# Shaping a minibinder against an ArsR-type domain

The target is an ArsR-type helix-turn-helix domain-containing protein from Magnetospirillum moscoviense. The site brings together its N-terminal end, the end of a central helix and its C-terminal helix, and a 67-residue minibinder lays two helices across them.

Target sequence: MANPVRLAILSELANGERSVGELRDLVGLQPSALSQHLARLRVAGLVTTRRDATRIYYSLAENQTRALLRGLRQAVAL

Starting binder: MSSAERRILDILERYLDKVIDGLVAMRANGIEPDEERVDEIVNRHIEDARRRVRRVLRREARRAAAQ

Predicted starting complex, target first:
């Protein structure tokens, strides 16, 4: 049975830019598990990063995610 | 969370995995996905996902009507 963790990550990032620590707290994952999911999303080009001093922030790659979010909405539509 | 909601989330996660795999494969072949290419991959898998979600929702409607 699939784990909906990546949907949860995308949902939180749709609400705004998040640091790695914020994502870990919001999703409830161990650091290594979160890092693996974020790496996969980043390689796919669905998230981008921004460095601000010592922190790294994640956000949706809005152009690339627009079609995906539309597809997810269409998948649940009758 | 209901059983139907869990099934729908599983369907959406699998759909998301297929889209991610397509995007990763494209980048591995040196192709940077733009909006049109993302649309192509999204659309490639959408009908299967919609069919599976629709089946779950129809089953739930029958259960509700029987109550």
């Amino acid at each position: 049975m699939a784990n909906p963790v990546r949907l949860a990550i995308l949902s939180e990032l749709a609400n705004g830019e998040r640091s790695v620590g914020e994502l870990r707290d919001l999703v409830g994952l161990q650091p290594s598990a979160l890092s693996q999911h974020l790496a996969r999303l980043r390689v796919a080009g669905l998230v981008t990063t921004r460095r601000d001093a010592t922190r790294i922030y994640y956000s949706l790659a809005e152009n690339q995610t627009r079609a995906l979010l539309r597809g997810l909405r269409q998948a649940v539509a009758l | 969370m209901s059983s139907a909601e869990r099934r729908i989330l599983d369907i959406l996660e699998r759909y998301l995995d297929k889209v991610i795999d397509g995007l990763v494969a494209m980048r591995a072949n040196g192709i940077e996905p733009d909006e049109e290419r993302v649309d192509e991959i999204v659309n490639r898998h959408i009908e299967d996902a919609r069919r599976r979600v629709r089946r779950v929702l129809r089953r739930e409607a029958r259960r509700a009507a029987a109550q």

All structures and effects on binding here come from computation, not measurement. Each candidate is made from the best design so far, the baseline, and compared with it.

## Along the binder's first helix

What happens when R6E, I8L, L9F and V53D arrive together? The binder's Arg6, Ile8 and Leu9 only graze the target's Met1, Val76 and Leu7, respectively, while Val53 brushes Ala75 and Val76. The candidate ranks far lower, with no reliable placement on the target. Such light contacts do not explain the result, and no single mutation can be blamed.

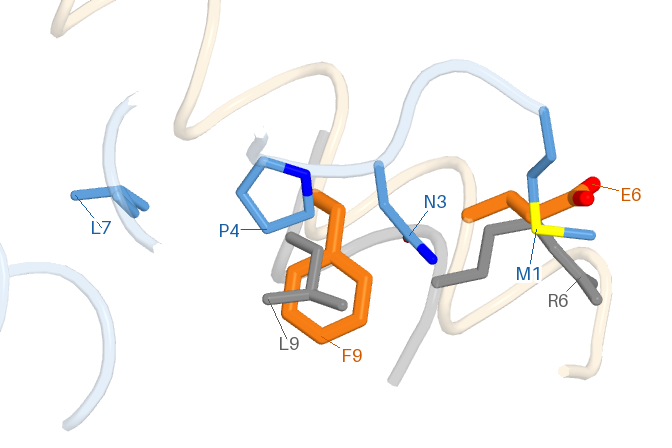
L9F and R6E near the target's Met1, Pro4 and Leu7, with old side chains gray, new ones orange and target residues blue. The close-ups each come from a single predicted structure, whose polar contacts are dashed; the description keeps to bonds found in a majority of the models.

The binder's Asp17 forms a salt bridge with the target's Arg6, so what does the longer acid of D17E do? It is predicted to be harmless, but no improvement. Glu17 hardly reaches Arg6, suggesting that this bridge is dispensable.

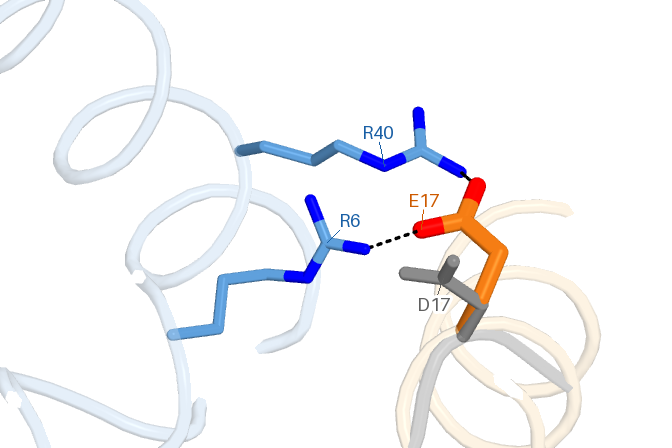
D17E with the target's Arg6 and Arg40.

How does V24Y fare, given that the binder's Val24 rests on the target's Val43 and Ala44? It is expected to hurt. Tyr24 keeps only Val43, which the binder's Arg27 now also touches. The ring is probably too bulky to settle against Ala44.

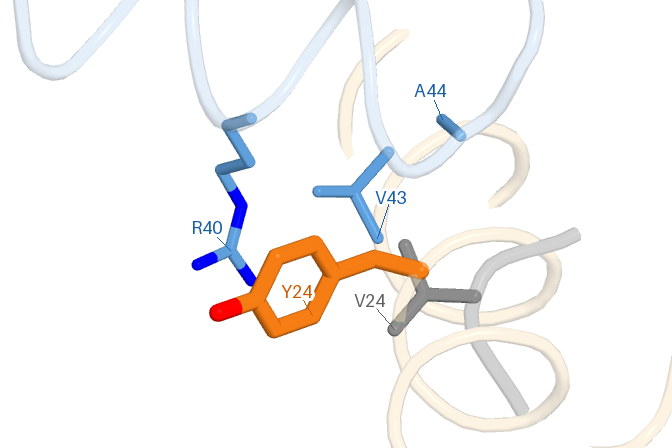
V24Y with the target's Arg40, Val43 and Ala44.

The binder's Glu13 touches the target's Asn3, Pro4 and Leu7, hydrogen-bonds to the backbone of Val5, Arg6 and Leu7, and pairs with the charge of Arg6. What comes of shortening it with E13D? The candidate is a better predicted binder and becomes the baseline. Asp13 keeps the salt bridge and the backbone bonds to Arg6 and Leu7, while the binder's Asp17 and Ile20 now lie against Arg6. A helix's first turn exposes backbone NH groups, and the shorter acid may cap them more snugly.

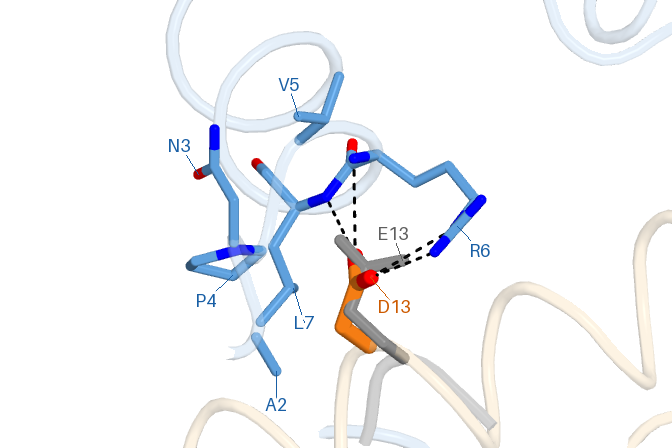
E13D with the target's Pro4, Val5, Arg6 and Leu7.

## The target's C-terminal end

Does side-chain shape matter in I46L, where the binder's Ile46 sits on the target's Gly71, Gln74 and Ala75? The candidate ranks far higher, and Leu46 is carried forward. Its partners are unchanged, so they do not explain the gain. Leucine may fit this shallow surface better, and it generally suits helices better than isoleucine.

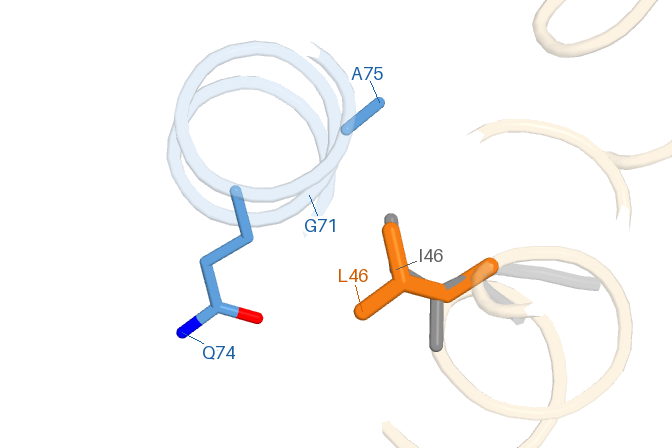
I46L with the target's Gly71, Gln74 and Ala75.

One turn along, the binder's Arg50 covers the target's Gln74 and Ala75 and hydrogen-bonds to the backbone of Gln74 and Ala77. What follows from R50D? The calculation strongly disfavors it. Asp50 makes only glancing contact, and the binder's Leu46 loses Gln74 and Ala75. A short acid cannot donate bonds to the carbonyls at a helix end, which likely loosens this patch.

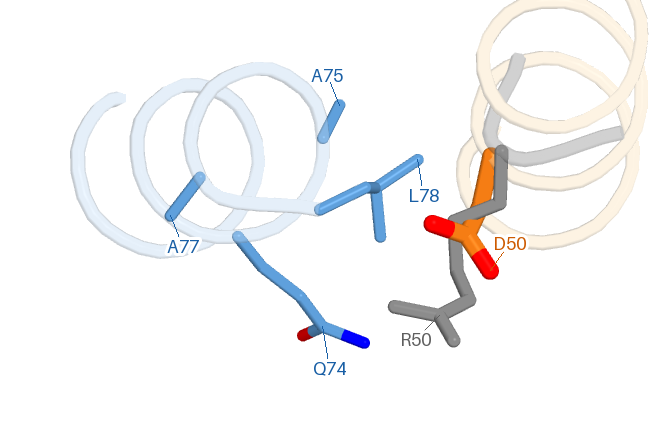
R50D with the target's Gln74, Ala75, Ala77 and Leu78.

## The N-terminal patch and the middle of the site

What is the joint effect of D10L, D17E, D39E and L57V? The binder's Asp10 skims the target's Ala2, Asp17 and Asp39 form salt bridges with Arg6 and Arg70, and Leu57 meets Leu78. The set is expected to help, and all four enter the baseline. The binder's Leu10 now covers Ala2, Asn3 and Pro4, Glu17 and Val57 keep their predecessors' partners, and Glu39 trades its bridge for contact with Ala67. The added nonpolar cover is a plausible cause, but its share cannot be separated out.

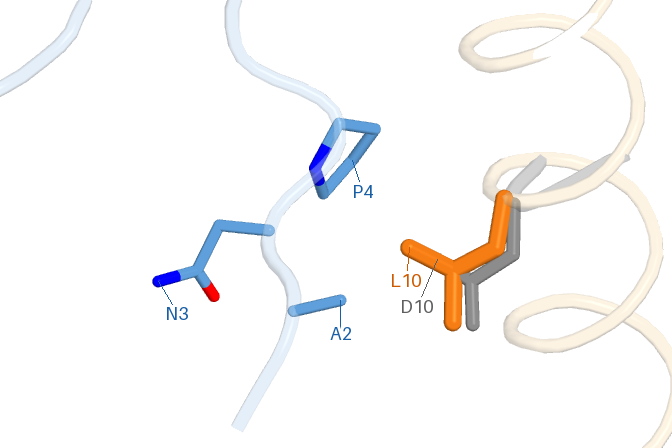
D10L with the target's Ala2, Asn3 and Pro4.

The binder's Leu16 lies against the target's Arg6, Leu10 and Leu68, Glu17 pairs with Arg6, and Arg27 and Arg50 bond to the backbone of Val43 and Gln74. How does a candidate with L16Q, E17R, R27E and R50N compare? It is a much poorer predicted binder, and its position on the target is uncertain. Buried polarity, charge repulsion and lost backbone bonds could all contribute.

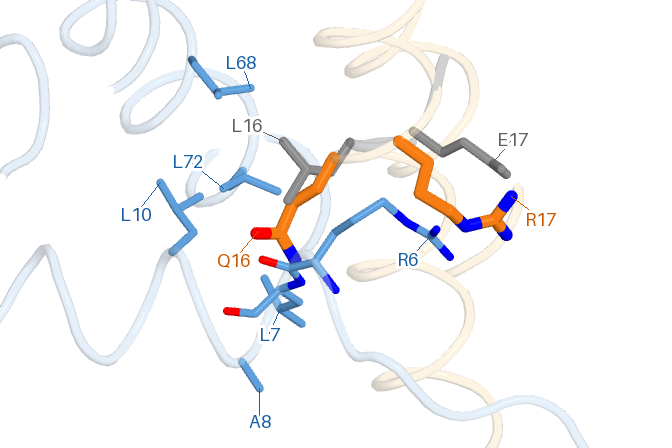
L16Q and E17R, laid onto the baseline's pose, with the target's Arg6, Leu10 and Leu68.

What about L16D alone, at that same contact with the target's Arg6, Leu10 and Leu68? It is predicted to be very harmful, leaving no dependable model of the complex. Despite the nearby arginine, burying a charge among leucines is probably too costly.

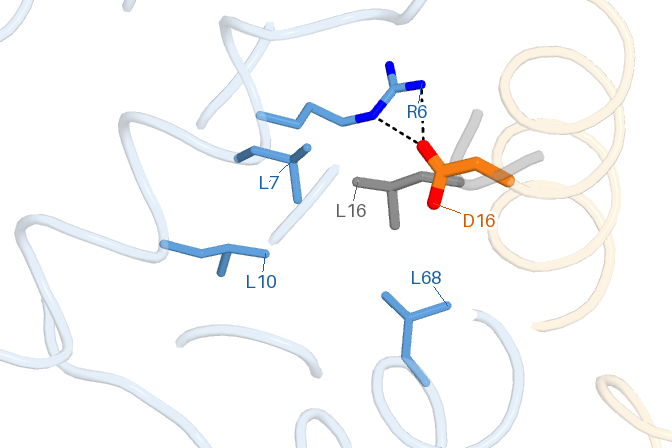
L16D with the target's Arg6, Leu7, Leu10 and Leu68.

The binder's Ile20 touches the target's Arg6 and Leu41, so what does the larger ring of I20W bring? The candidate ranks lower. Trp20 keeps both partners and adds the target's Leu46, so lost contact is not the explanation. Its bulk may strain the fit.

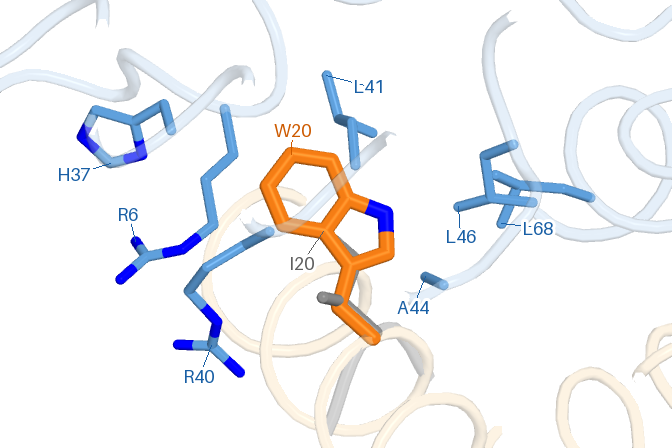
I20W with the target's Arg6, Leu41 and Leu46.

Where do L10N, D13W, V38T and R50D lead? The binder's Leu10 covers the target's Ala2 to Pro4, Asp13 caps the helix at Val5 to Leu7, Val38 grazes Gln64, and Arg50 holds Gln74 and Ala75. The calculation heavily disfavors the combination and finds no convincing arrangement. R50D was already damaging alone, and losing the acidic cap may add to that.

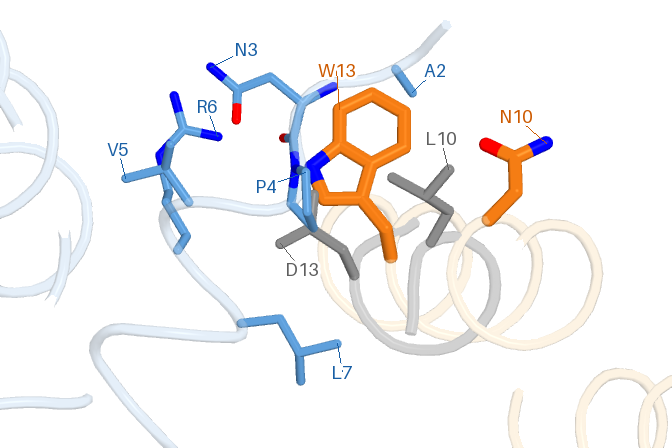
D13W and L10N with the target's Ala2 through Leu7.

## The flanks of the site

What if V24A trims the binder's Val24, which rests on the target's Val43 and Ala44? The candidate ranks about level, so the baseline stays. Ala24 keeps only Ala44, while the binder's Ile20 gains the target's Arg40 and the backbone of binder Pro33 bonds to Gln64. This spot seems to accept less bulk more readily than more.

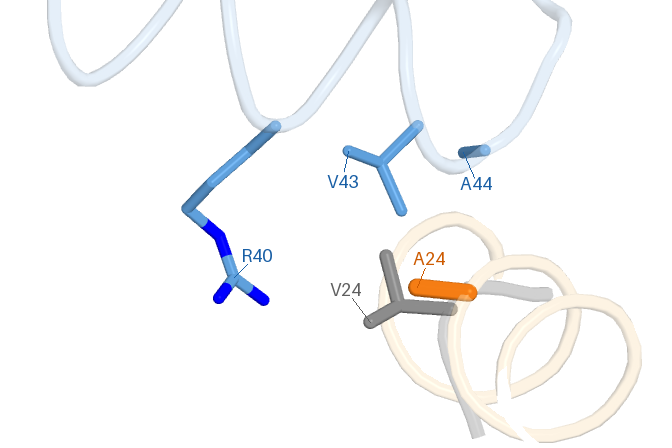
V24A with the target's Arg40, Val43 and Ala44.

The binder's Leu9 now touches the target's Pro4 and Leu7, so how does L9I compare? It is predicted to be harmless, without displacing the baseline. Ile9 keeps only Pro4, implying that its reach to Leu7 matters little.

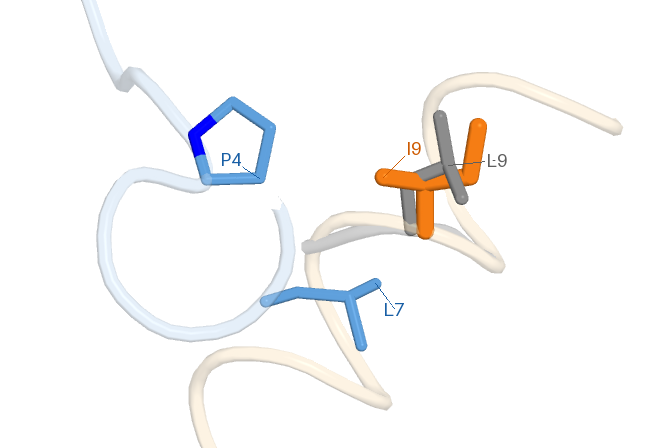
L9I with the target's Pro4 and Leu7.

What happens when E17Q removes the charge that pairs the binder's Glu17 with the target's Arg6? The ranking hardly moves, and Glu17 stays. Gln17 lies along Arg6 and hydrogen-bonds to it, apparently an adequate substitute.

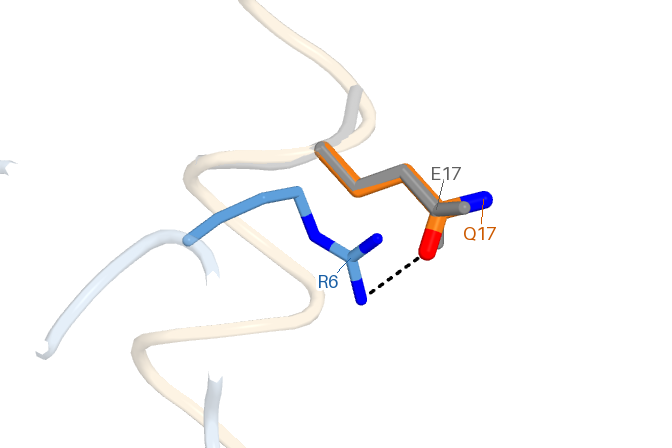
E17Q with the target's Arg6.

How do L12M, E17N, E35M and R54I act together? The binder's Leu12 touches the target's Leu7, Leu72 and Val76, Glu17 and Glu35 form salt bridges with Arg6 and Arg66, and Arg54 brushes Ala77 and Leu78. This is a far poorer predicted binder. Met12 keeps the same partners, Asn17 hydrogen-bonds to Arg6, Met35 meets Asn63 and Gln64, and Ile54 rests on Leu78. Both bridges vanish and the binder's Leu9 and Leu10 lose N-terminal contacts. These losses may add up, though no one mutation can be singled out.

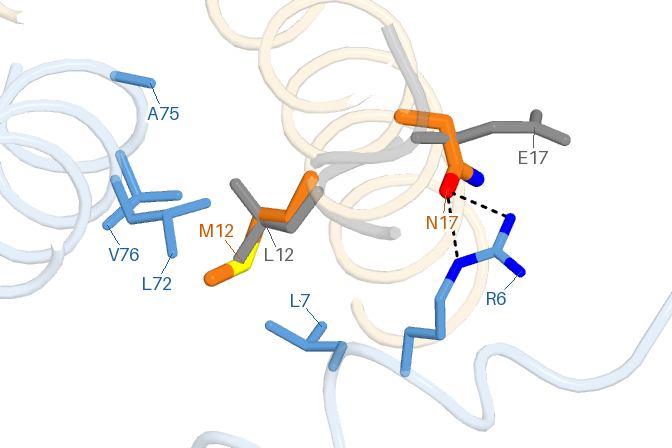
L12M and E17N with the target's Arg6, Leu7, Leu72 and Val76.

The binder's Arg27 hydrogen-bonds to the backbone of the target's Val43, so what does R27Q change? The calculation has no clear preference, and the baseline stands. Gln27 makes the same bond and also leans on Val43, so a neutral donor appears sufficient.

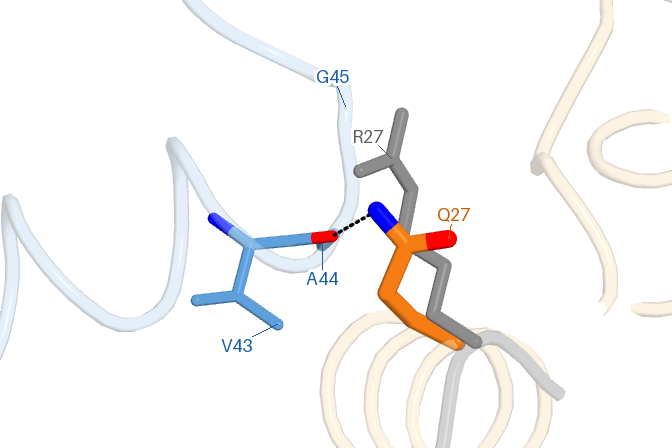
R27Q with the target's Val43, Ala44 and Gly45.

## The whole interface

The best design carries D10L, E13D, D17E, D39E, I46L and L57V. It ranks far higher than the start, and its interface is predicted with confidence.

Final binder: MSSAERRILLILDRYLEKVIDGLVAMRANGIEPDEERVEEIVNRHLEDARRRVRRVVRREARRAAAQ

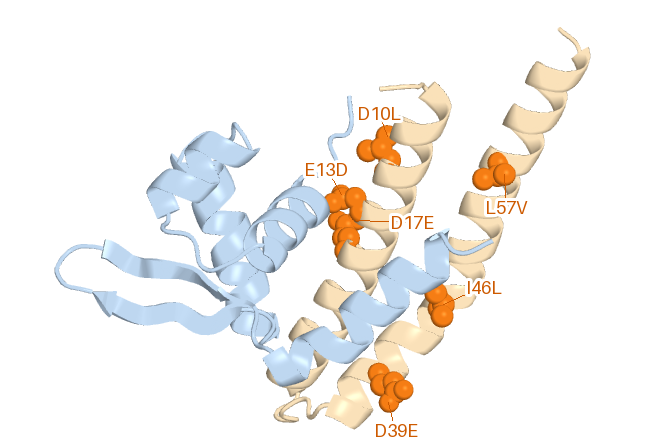
The final complex, with the target pale blue, the binder pale orange and side chains that differ from the start as orange spheres.

The predictions favor a nonpolar center with polar anchors at the ends of the target's helices. On the binder, that means leucine at 16 against the target's Leu10 and Leu68, and leucine at 46 over Gly71 and Ala75. It also means a short acid at 13, capping the target's first helix, and arginine at 50, reaching the backbone of Gln74. Leucine at binder position 10 may help, though its support comes only from a combined change.

Binder position 9 accepts leucine or isoleucine, 17 aspartate, glutamate or glutamine, 24 valine or alanine, and 27 arginine or glutamine. The predictions argue against aspartate at 16 or 50 and against large aromatic rings at 20 or 24.